The starting design is a nanobody of 115 residues that sits against a SnoaL-like protein from Ilumatobacter fluminis.

Target: MGDDTTTIDAAELDARCARFFQYSAAHAWDALANLCSPDTVFAQNGHDTDLAGLLAMVDGLTSSGIEYSYSNVRRVVAPEARTVVEQHHVILRRGDGVEATPDACIVMQFDEDGAITRVEEYLDTAALAPLFA

Starting binder: QVQLVESGGALVQPGGSLRLSCAASGFTGSPLLMRWYRQAPGKEREWVAGMFVPLHVTSYEDSVKGRFTISRDDARNTVYLQMNSLKPEDTAVYYCNVYARRDYWGQGTQVTVSS

Backbone model:
């Protein structure tokens, strides 16, 4: 008769989204993986990958000397849809001091247990122009 | 040691197509950027197209957009430039560039578009 399933409210969804990006910026990949279901899809501008693909992309950035961080964070939570939308700036700094600050919009989806199932990023690629110099 | 080997330059008629290749080897990590530049006689070298490798983002100089396509064979660190609808003003030496902590340049391949 009792329902042992925890209902995930808006504040918890908000906090899980915030933790995801905190762990990403800190390279705390085990902690990040623990927020995610085993089959989480990561998408960027319409191109899907998995957690291993995300980590390979970040390894490409860091092995080339790119540091990244997030700023100007804003979130909207739709708890009935188990969805968080986050907008932020990604600050990409190359080791020689070149910087790019693309805007990003991320749609994050959760299952009924609060695990992340999809992280869908739309990134302003025109803002990457300084990195091509 | 790092090696860049370009190929595919040729003489073609206006409206024709060419595919340039650049085989990059000897890198001990992932390249950050893979780019094409060109230099026409009497002009400064100009950027043509590039790929920011970790994010798979491509970008093009305006005069080639819609006509040229940069692509990559991820397994081999080989980058291609597919050039369609070629015009006489595309005549230049085309250079491959790879950035991986510093710039590496190929020797160039000549593309001539003439009737």
């Amino acid at each position: 008769m009792g329902d042992d399933t925890t209902t995930i409210d808006a504040a918890e969804l908000d906090a899980r989204c915030a933790r995801f990006f905190q762990y990403s910026a800190a390279h705390a990949w085990d902690a990040l993986a623990n927020l995610c279901s085993p089959d989480t899809v990561f998408a960027q501008n319409g191109h899907d990958t998995d957690l291993a693909g995300l980590l390979a992309m970040v390894d490409g950035l860091t092995s080339s000397g790119i540091e990244y961080s997030y700023s100007n964070v804003r979130r909207v939570v739709a708890p009935e849809a188990r969805t968080v939308v986050e907008q932020h700036h990604v600050i990409l700094r190359r080791g020689d001091g070149v910087e790019a600050t693309p805007d990003a919009c991320i749609v994050m989806q959760f299952d009924e247990d609060g695990a992340i199932t999809r992280v869908e990023e739309y990134l302003d690629t025109a803002a990457l122009a300084p990195l091509f110099a | 040691q790092v090696q860049l080997v370009e190929s595919g330059g040729a003489l073609v008629q206006p409206g024709g197509s060419l595919r340039l290749s650049c085989a990059a080897s000897g890198f001990t990590g992932s390249p950050l950027l893979m780019r094409w530049y060109r230099q026409a006689p009497g002009k400064e070298r100009e950027w043509v197209a590039g790929m920011f490798v970790p994010l798979h983002v491509t970008s093009y100089e305006d005069s080639v957009k819609g006509r040229f396509t940069i692509s990559r064979d991820d397994a081999r660190n080989t980058v291609y430039l597919q050039m369609n609808s070629l015009k006489p003003e595309d005549t230049a030496v085309y250079y491959c560039n790879v950035y991986a902590r510093r710039d590496y340049w190929g020797q160039g391949t000549q593309v001539t578009v003439s009737s």

Residues are numbered sequentially along each chain, not by an antibody scheme. All structures here are models, and every effect on binding is a computed estimate, untested by experiment.

Binder residues L33, F52, V57 and S59 gather around the target's F132, whose backbone takes a hydrogen bond from binder R35. In CDR2, P54 and L55 lie along the target helix bearing M57, G60 and L61. In CDR1, L32 meets target S64, I66 and R94, while Y99 of CDR3 also rests on R94.

Round 1 makes three binder changes, L33->Y, P54->A and L55->V. L33 touches target L131 and F132, P54 touches G60 and L61, and L55 touches M57. Against the starting design, the variant is predicted to be far worse. It cannot be placed reliably on the target, so no contacts show which change is responsible.

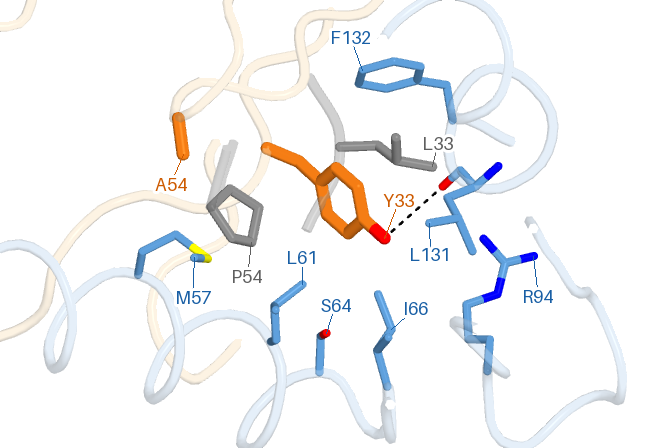
L33->Y and P54->A near target M57, L61, L131 and F132, with old side chains gray, new ones orange and target residues blue. Dashes in these pictures mark polar contacts in a single prediction; the text follows the consensus of the predictions, so the two can differ.

Round 2 tries V57->S, replacing a valine that lies against target T125, L128 and F132. This change should make binding much weaker. No convincing binding arrangement emerges, probably because a small, polar serine covers this largely hydrophobic patch poorly.

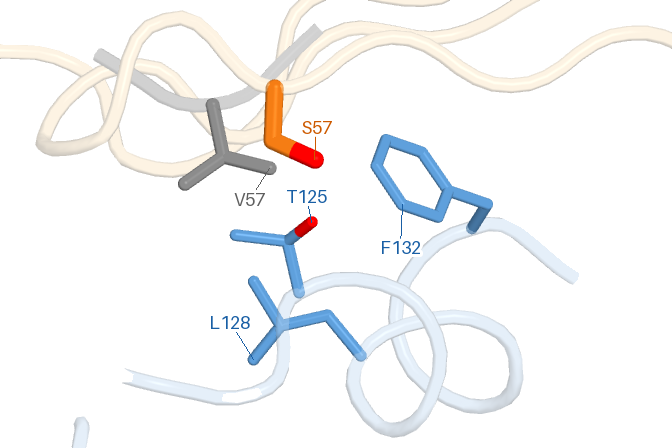
V57->S beside target T125, L128 and F132.

Round 3 combines S30->W, G50->D and V57->P. The backbone of S30 hydrogen-bonds to target S64, G50 grazes target F132, and V57 occupies the patch just described. The computed verdict is greatly reduced binding. The binder's placement is again uncertain. A charge beside F132, a proline constraining CDR2 or the bulky tryptophan could each be to blame.

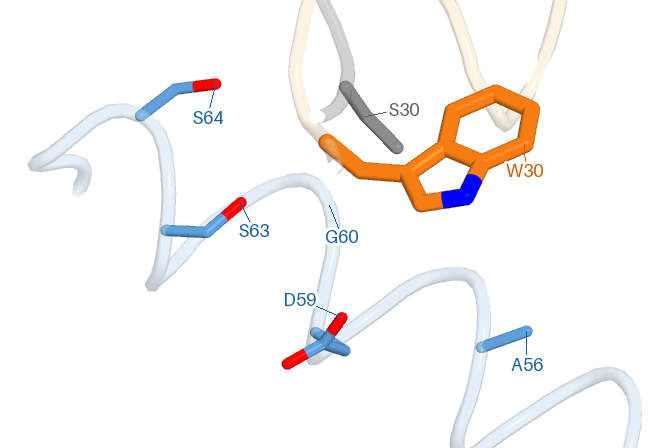
S30->W near target D59, S63 and S64, with the variant laid onto the earlier design's pose.

Round 4 makes F52->L, where the ring contacts target L61, L131 and F132. Predicted affinity stands above that of the running best, still the starting design. The leucine keeps only the F132 contact, but binder L55 now reaches target L61. A smaller hydrophobic side chain may let the loop settle more comfortably. The change is carried forward.

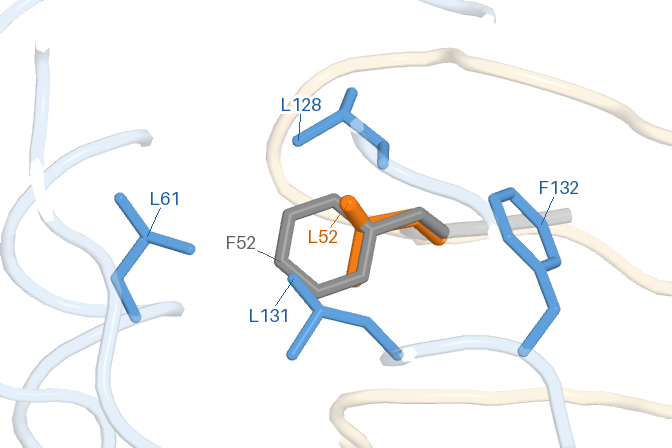
F52->L among target L61, L128, L131 and F132.

Round 5 introduces L32->T, L55->N and R101->N. L32 rests on target S64, I66 and R94, and L55 on target M57 and L61, while R101 touches target S64 and hydrogen-bonds to the S63 backbone. The mutations compromise modelled affinity. T32 forms hydrogen bonds with target G60 and S64, N55 with Q44, and N101 with S64, but both leucines' hydrophobic contacts vanish and binder P54 leaves G60 and L61. The polar bonds apparently do not repay the lost packing.

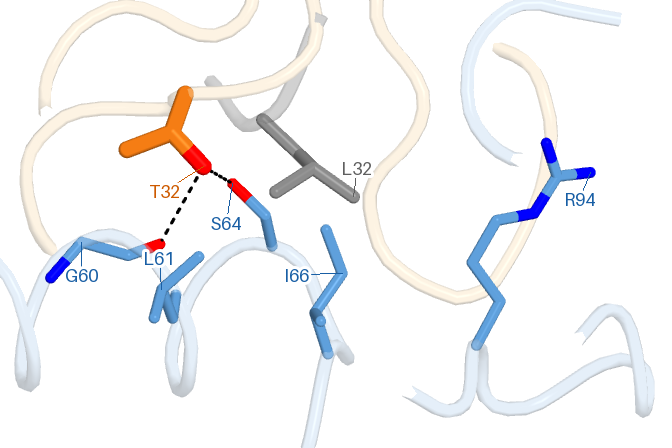
L32->T near target G60, S64, I66 and R94.

Round 6 tries P31->M, L32->F and L55->F. P31 only brushes target S64, and the two leucines begin with the same partners as in round 5. The variant's predicted affinity increases. F32 adds target L61 and L131 to the old contacts, and F55 spans target L61, L92, L123 and L128, while M31 finds no lasting partner. The rings probably fill the hydrophobic surface more completely, though no change is tested alone. All three enter the running best.

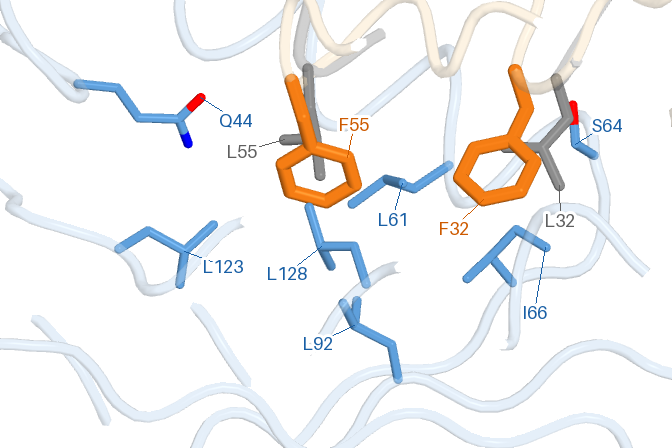
L32->F and L55->F against target L61, I66, L92, L123 and L128.

Round 7 applies L52->F, F55->Q and Y99->W. L52 now touches target L128, L131 and F132, F55 lies among its four target leucines, and Y99 rests on target R94 and D96. Compared with the running best, the prediction is worse. F52 gains target L61 and I66, and W99 gains G65 and I66, but Q55 keeps only L123 and L128, and binder F32 trades S64, I66 and L131 for M57 and G60. The larger rings may displace F32, and glutamine is likely a poor match for leucines.

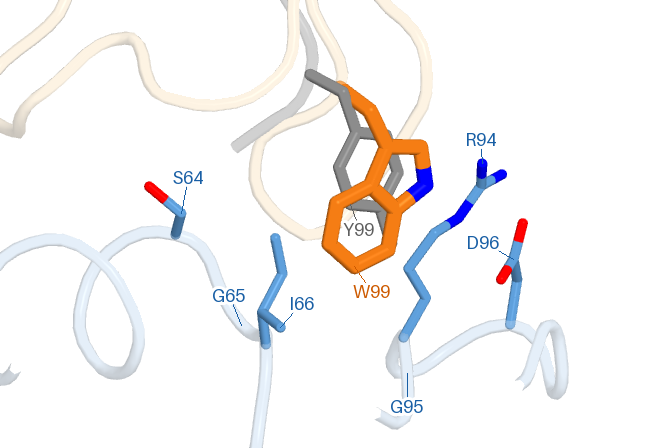
Y99->W beside target G65, I66, R94 and D96.

Round 8 brings L52->A, P54->K and R101->E. L52 contacts target L128, L131 and F132, and P54 target M57 and L61. R101 lies over target S64 and G65 and hydrogen-bonds to the backbone from T62 to S64. These changes should leave binding far weaker. A52 retains only F132 and K54 only M57, while E101 scarcely reaches S63. Alanine may be too small, and glutamate cannot donate hydrogen bonds to backbone carbonyls as arginine can.

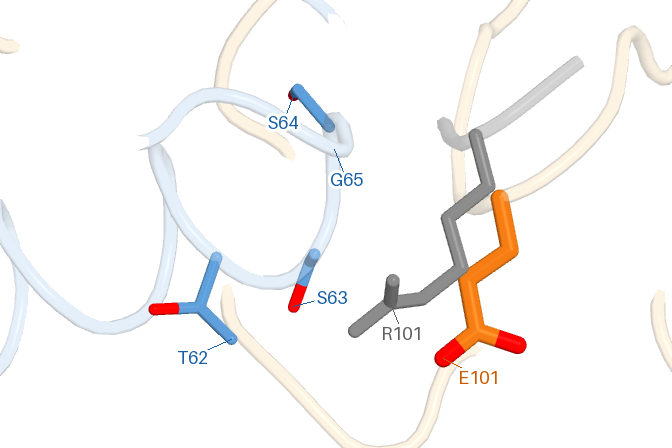
R101->E beside target T62, S63, S64 and G65.

Round 9 makes A100->I, at a CDR3 alanine that sits against target S64. The model's verdict is reduced binding. Isoleucine only skims S63 and S64, binder R101 loses its S63 hydrogen bond and its packing on S64, and binder F32 loses target L131. The branched side chain seems to hold the loop away from the target.

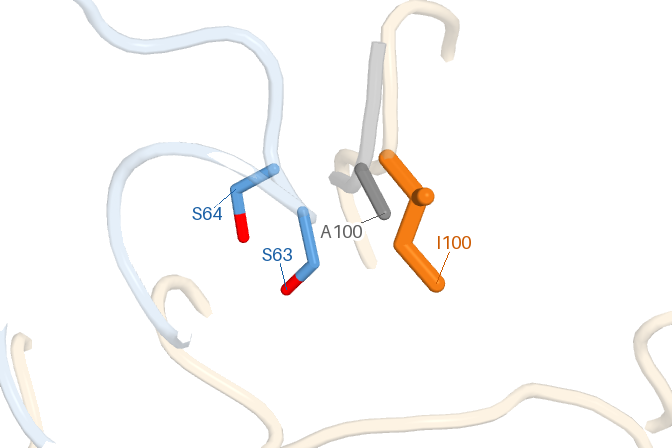
A100->I next to target S63 and S64.

Round 10 joins S30->N, Y99->F and A100->V. In the running best, S30 hydrogen-bonds to target A56 and D59, Y99 contacts target R94 and D96, and A100 contacts target S64. Expected affinity falls below that of the running best. N30 adds a side-chain hydrogen bond to D59, but F99 and V100 make only glancing contact, and binder R101 loses its backbone bond with S64. As in round 9, branching at position 100 may unsettle CDR3.

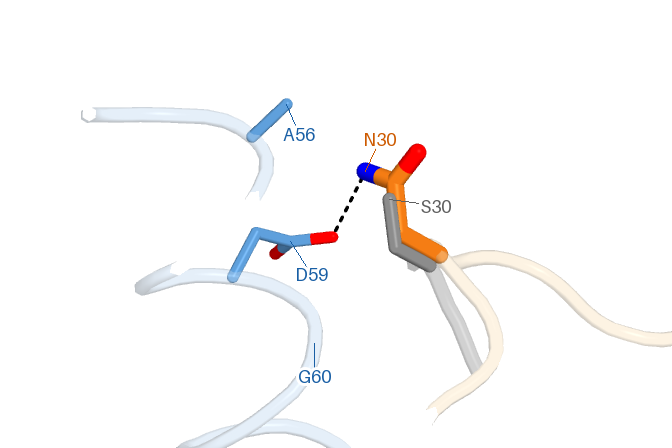
S30->N near target A56, D59 and G60.

Round 11 tests G29->R, at a CDR1 glycine that hardly meets target D59 and S63. The mutation is predicted to lower affinity. Yet the arginine lies against both residues and forms a salt bridge with D59, so the contacts do not explain the result. Perhaps the loop needs glycine's backbone freedom.

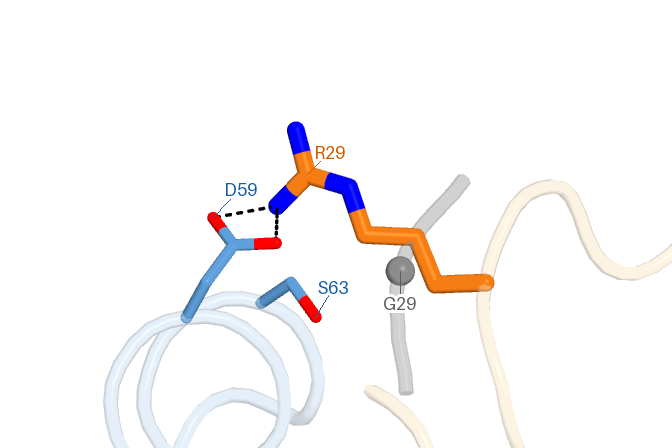
G29->R beside target D59 and S63.

Round 12 makes T28->R, S30->E and H56->R. T28 has no consistent partner, S30 bonds to target A56 and D59, and H56 leans on target H47. Computed affinity for the target rises. The backbone of R28 hydrogen-bonds to target S63, E30 brushes target G60 and S64, and R56 stays on H47. These modest differences offer no clear explanation. The three changes are carried forward together.

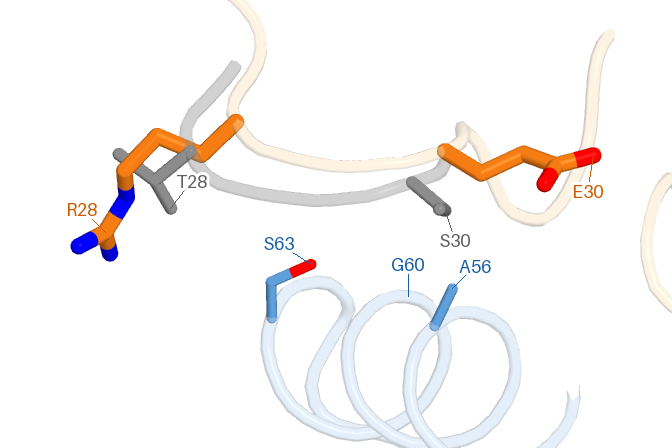
S30->E and T28->R near target A56, G60 and S63.

Round 13 combines G50->L, R56->L and Y99->N. G50 lies just within reach of target F132, R56 touches target H47, and Y99 touches target R94 and D96. The variant is modelled as far worse than the running best. L50 presses on target F132 and A133, L56 keeps H47, and N99 bonds to target S63. The binder shifts, pulling its F32 off target S64, I66 and R94, possibly because of the bulk at position 50.

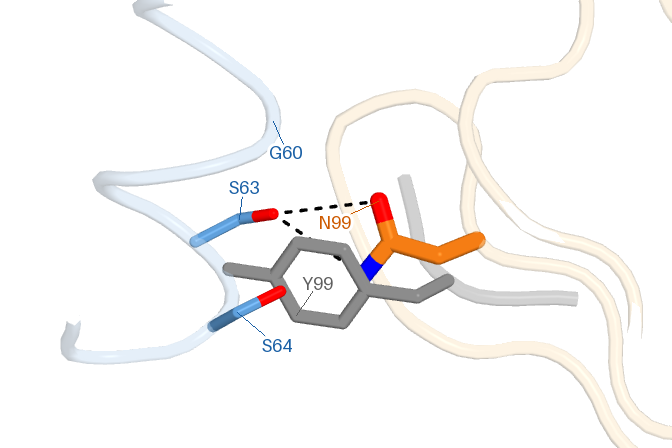
Y99->N near target G60, S63 and S64, with the old binder laid onto the new pose.

Round 14 tries P54->I, R56->F and Y99->F. P54 contacts target M57 and L61, R56 target H47, and Y99 target R94 and D96. Together the changes should weaken binding greatly. I54 and F56 keep the same partners, but F99 loses D96 and binder F32 loses R94. The tyrosine hydroxyl may matter near these charged residues, although the contacts hardly account for so large a drop.

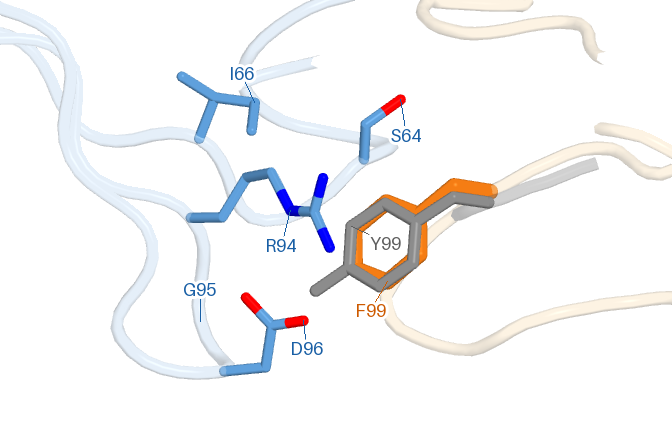
Y99->F beside target R94, G95 and D96.

Round 15 makes G50->F alone, at the glycine that grazes target F132. The predicted verdict is sharply reduced binding. The ring reaches target L128, A129 and F132, but the binder shifts and its F32 loses the same partners as in round 13. A large side chain here probably acts as a wedge.

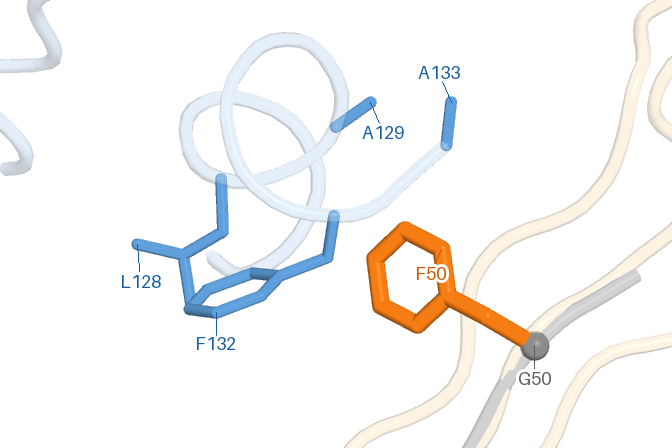
G50->F against target L128, A129, F132 and A133, with the old binder laid onto the new pose.

Round 16 applies L33->A, Y99->F and R101->G. L33 touches target F132, Y99 target R94 and D96, and R101 the target stretch from T62 to G65. Modelled affinity stands below that of the running best. A33 has no stable contact, F99 exchanges D96 for target S64, and G101 keeps only a backbone hydrogen bond to S64. Each trimmed side chain gives up an interaction, so all three may contribute.

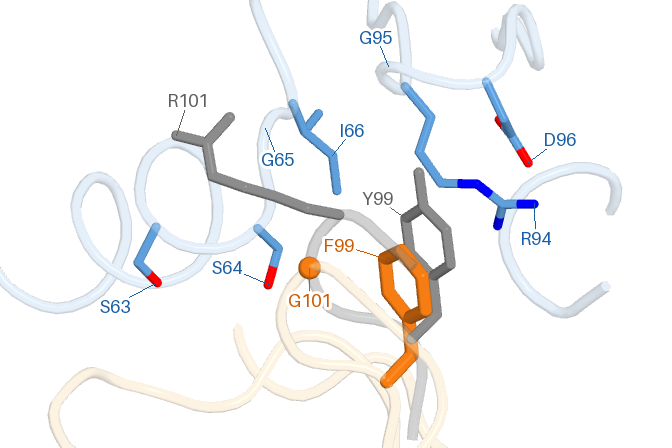
R101->G and Y99->F near target S63, S64, R94 and D96.

The best design overall comes from round 12 and is predicted to bind far better than the start. It carries T28->R, S30->E, P31->M, L32->F, F52->L, L55->F and H56->R.

Final binder: QVQLVESGGALVQPGGSLRLSCAASGFRGEMFLMRWYRQAPGKEREWVAGMLVPFRVTSYEDSVKGRFTISRDDARNTVYLQMNSLKPEDTAVYYCNVYARRDYWGQGTQVTVSS

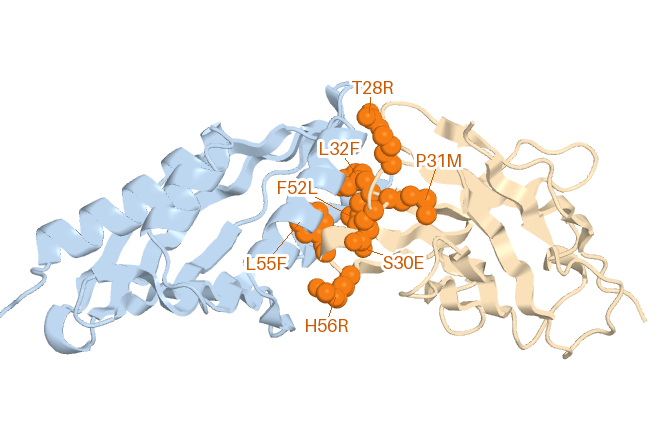
The whole final complex, with the target pale blue, the binder pale orange and side chains that differ from the start as orange spheres.

The predictions favor a binder that covers this target's hydrophobic surface without crowding it. Phenylalanines at binder positions 32 and 55, introduced together, reach target I66 and the surrounding leucines, with binder P54 alongside on the helix. Around target F132, the binder fares best with leucine at 52, valine at 57 and glycine at 50, supported by its L33 and R35. At the polar edge, the models favor a small alanine at binder position 100 and, on the evidence of combined changes only, Y99 against target R94 and D96 and R101 along the target backbone from T62 to S64.

The predictions argue against polar replacements at binder position 57 and probably at 32 and 55, bulk at 50, branching at 100 and arginine at 29. An added contact is a poor guide by itself, especially when it displaces F32 or loosens CDR3.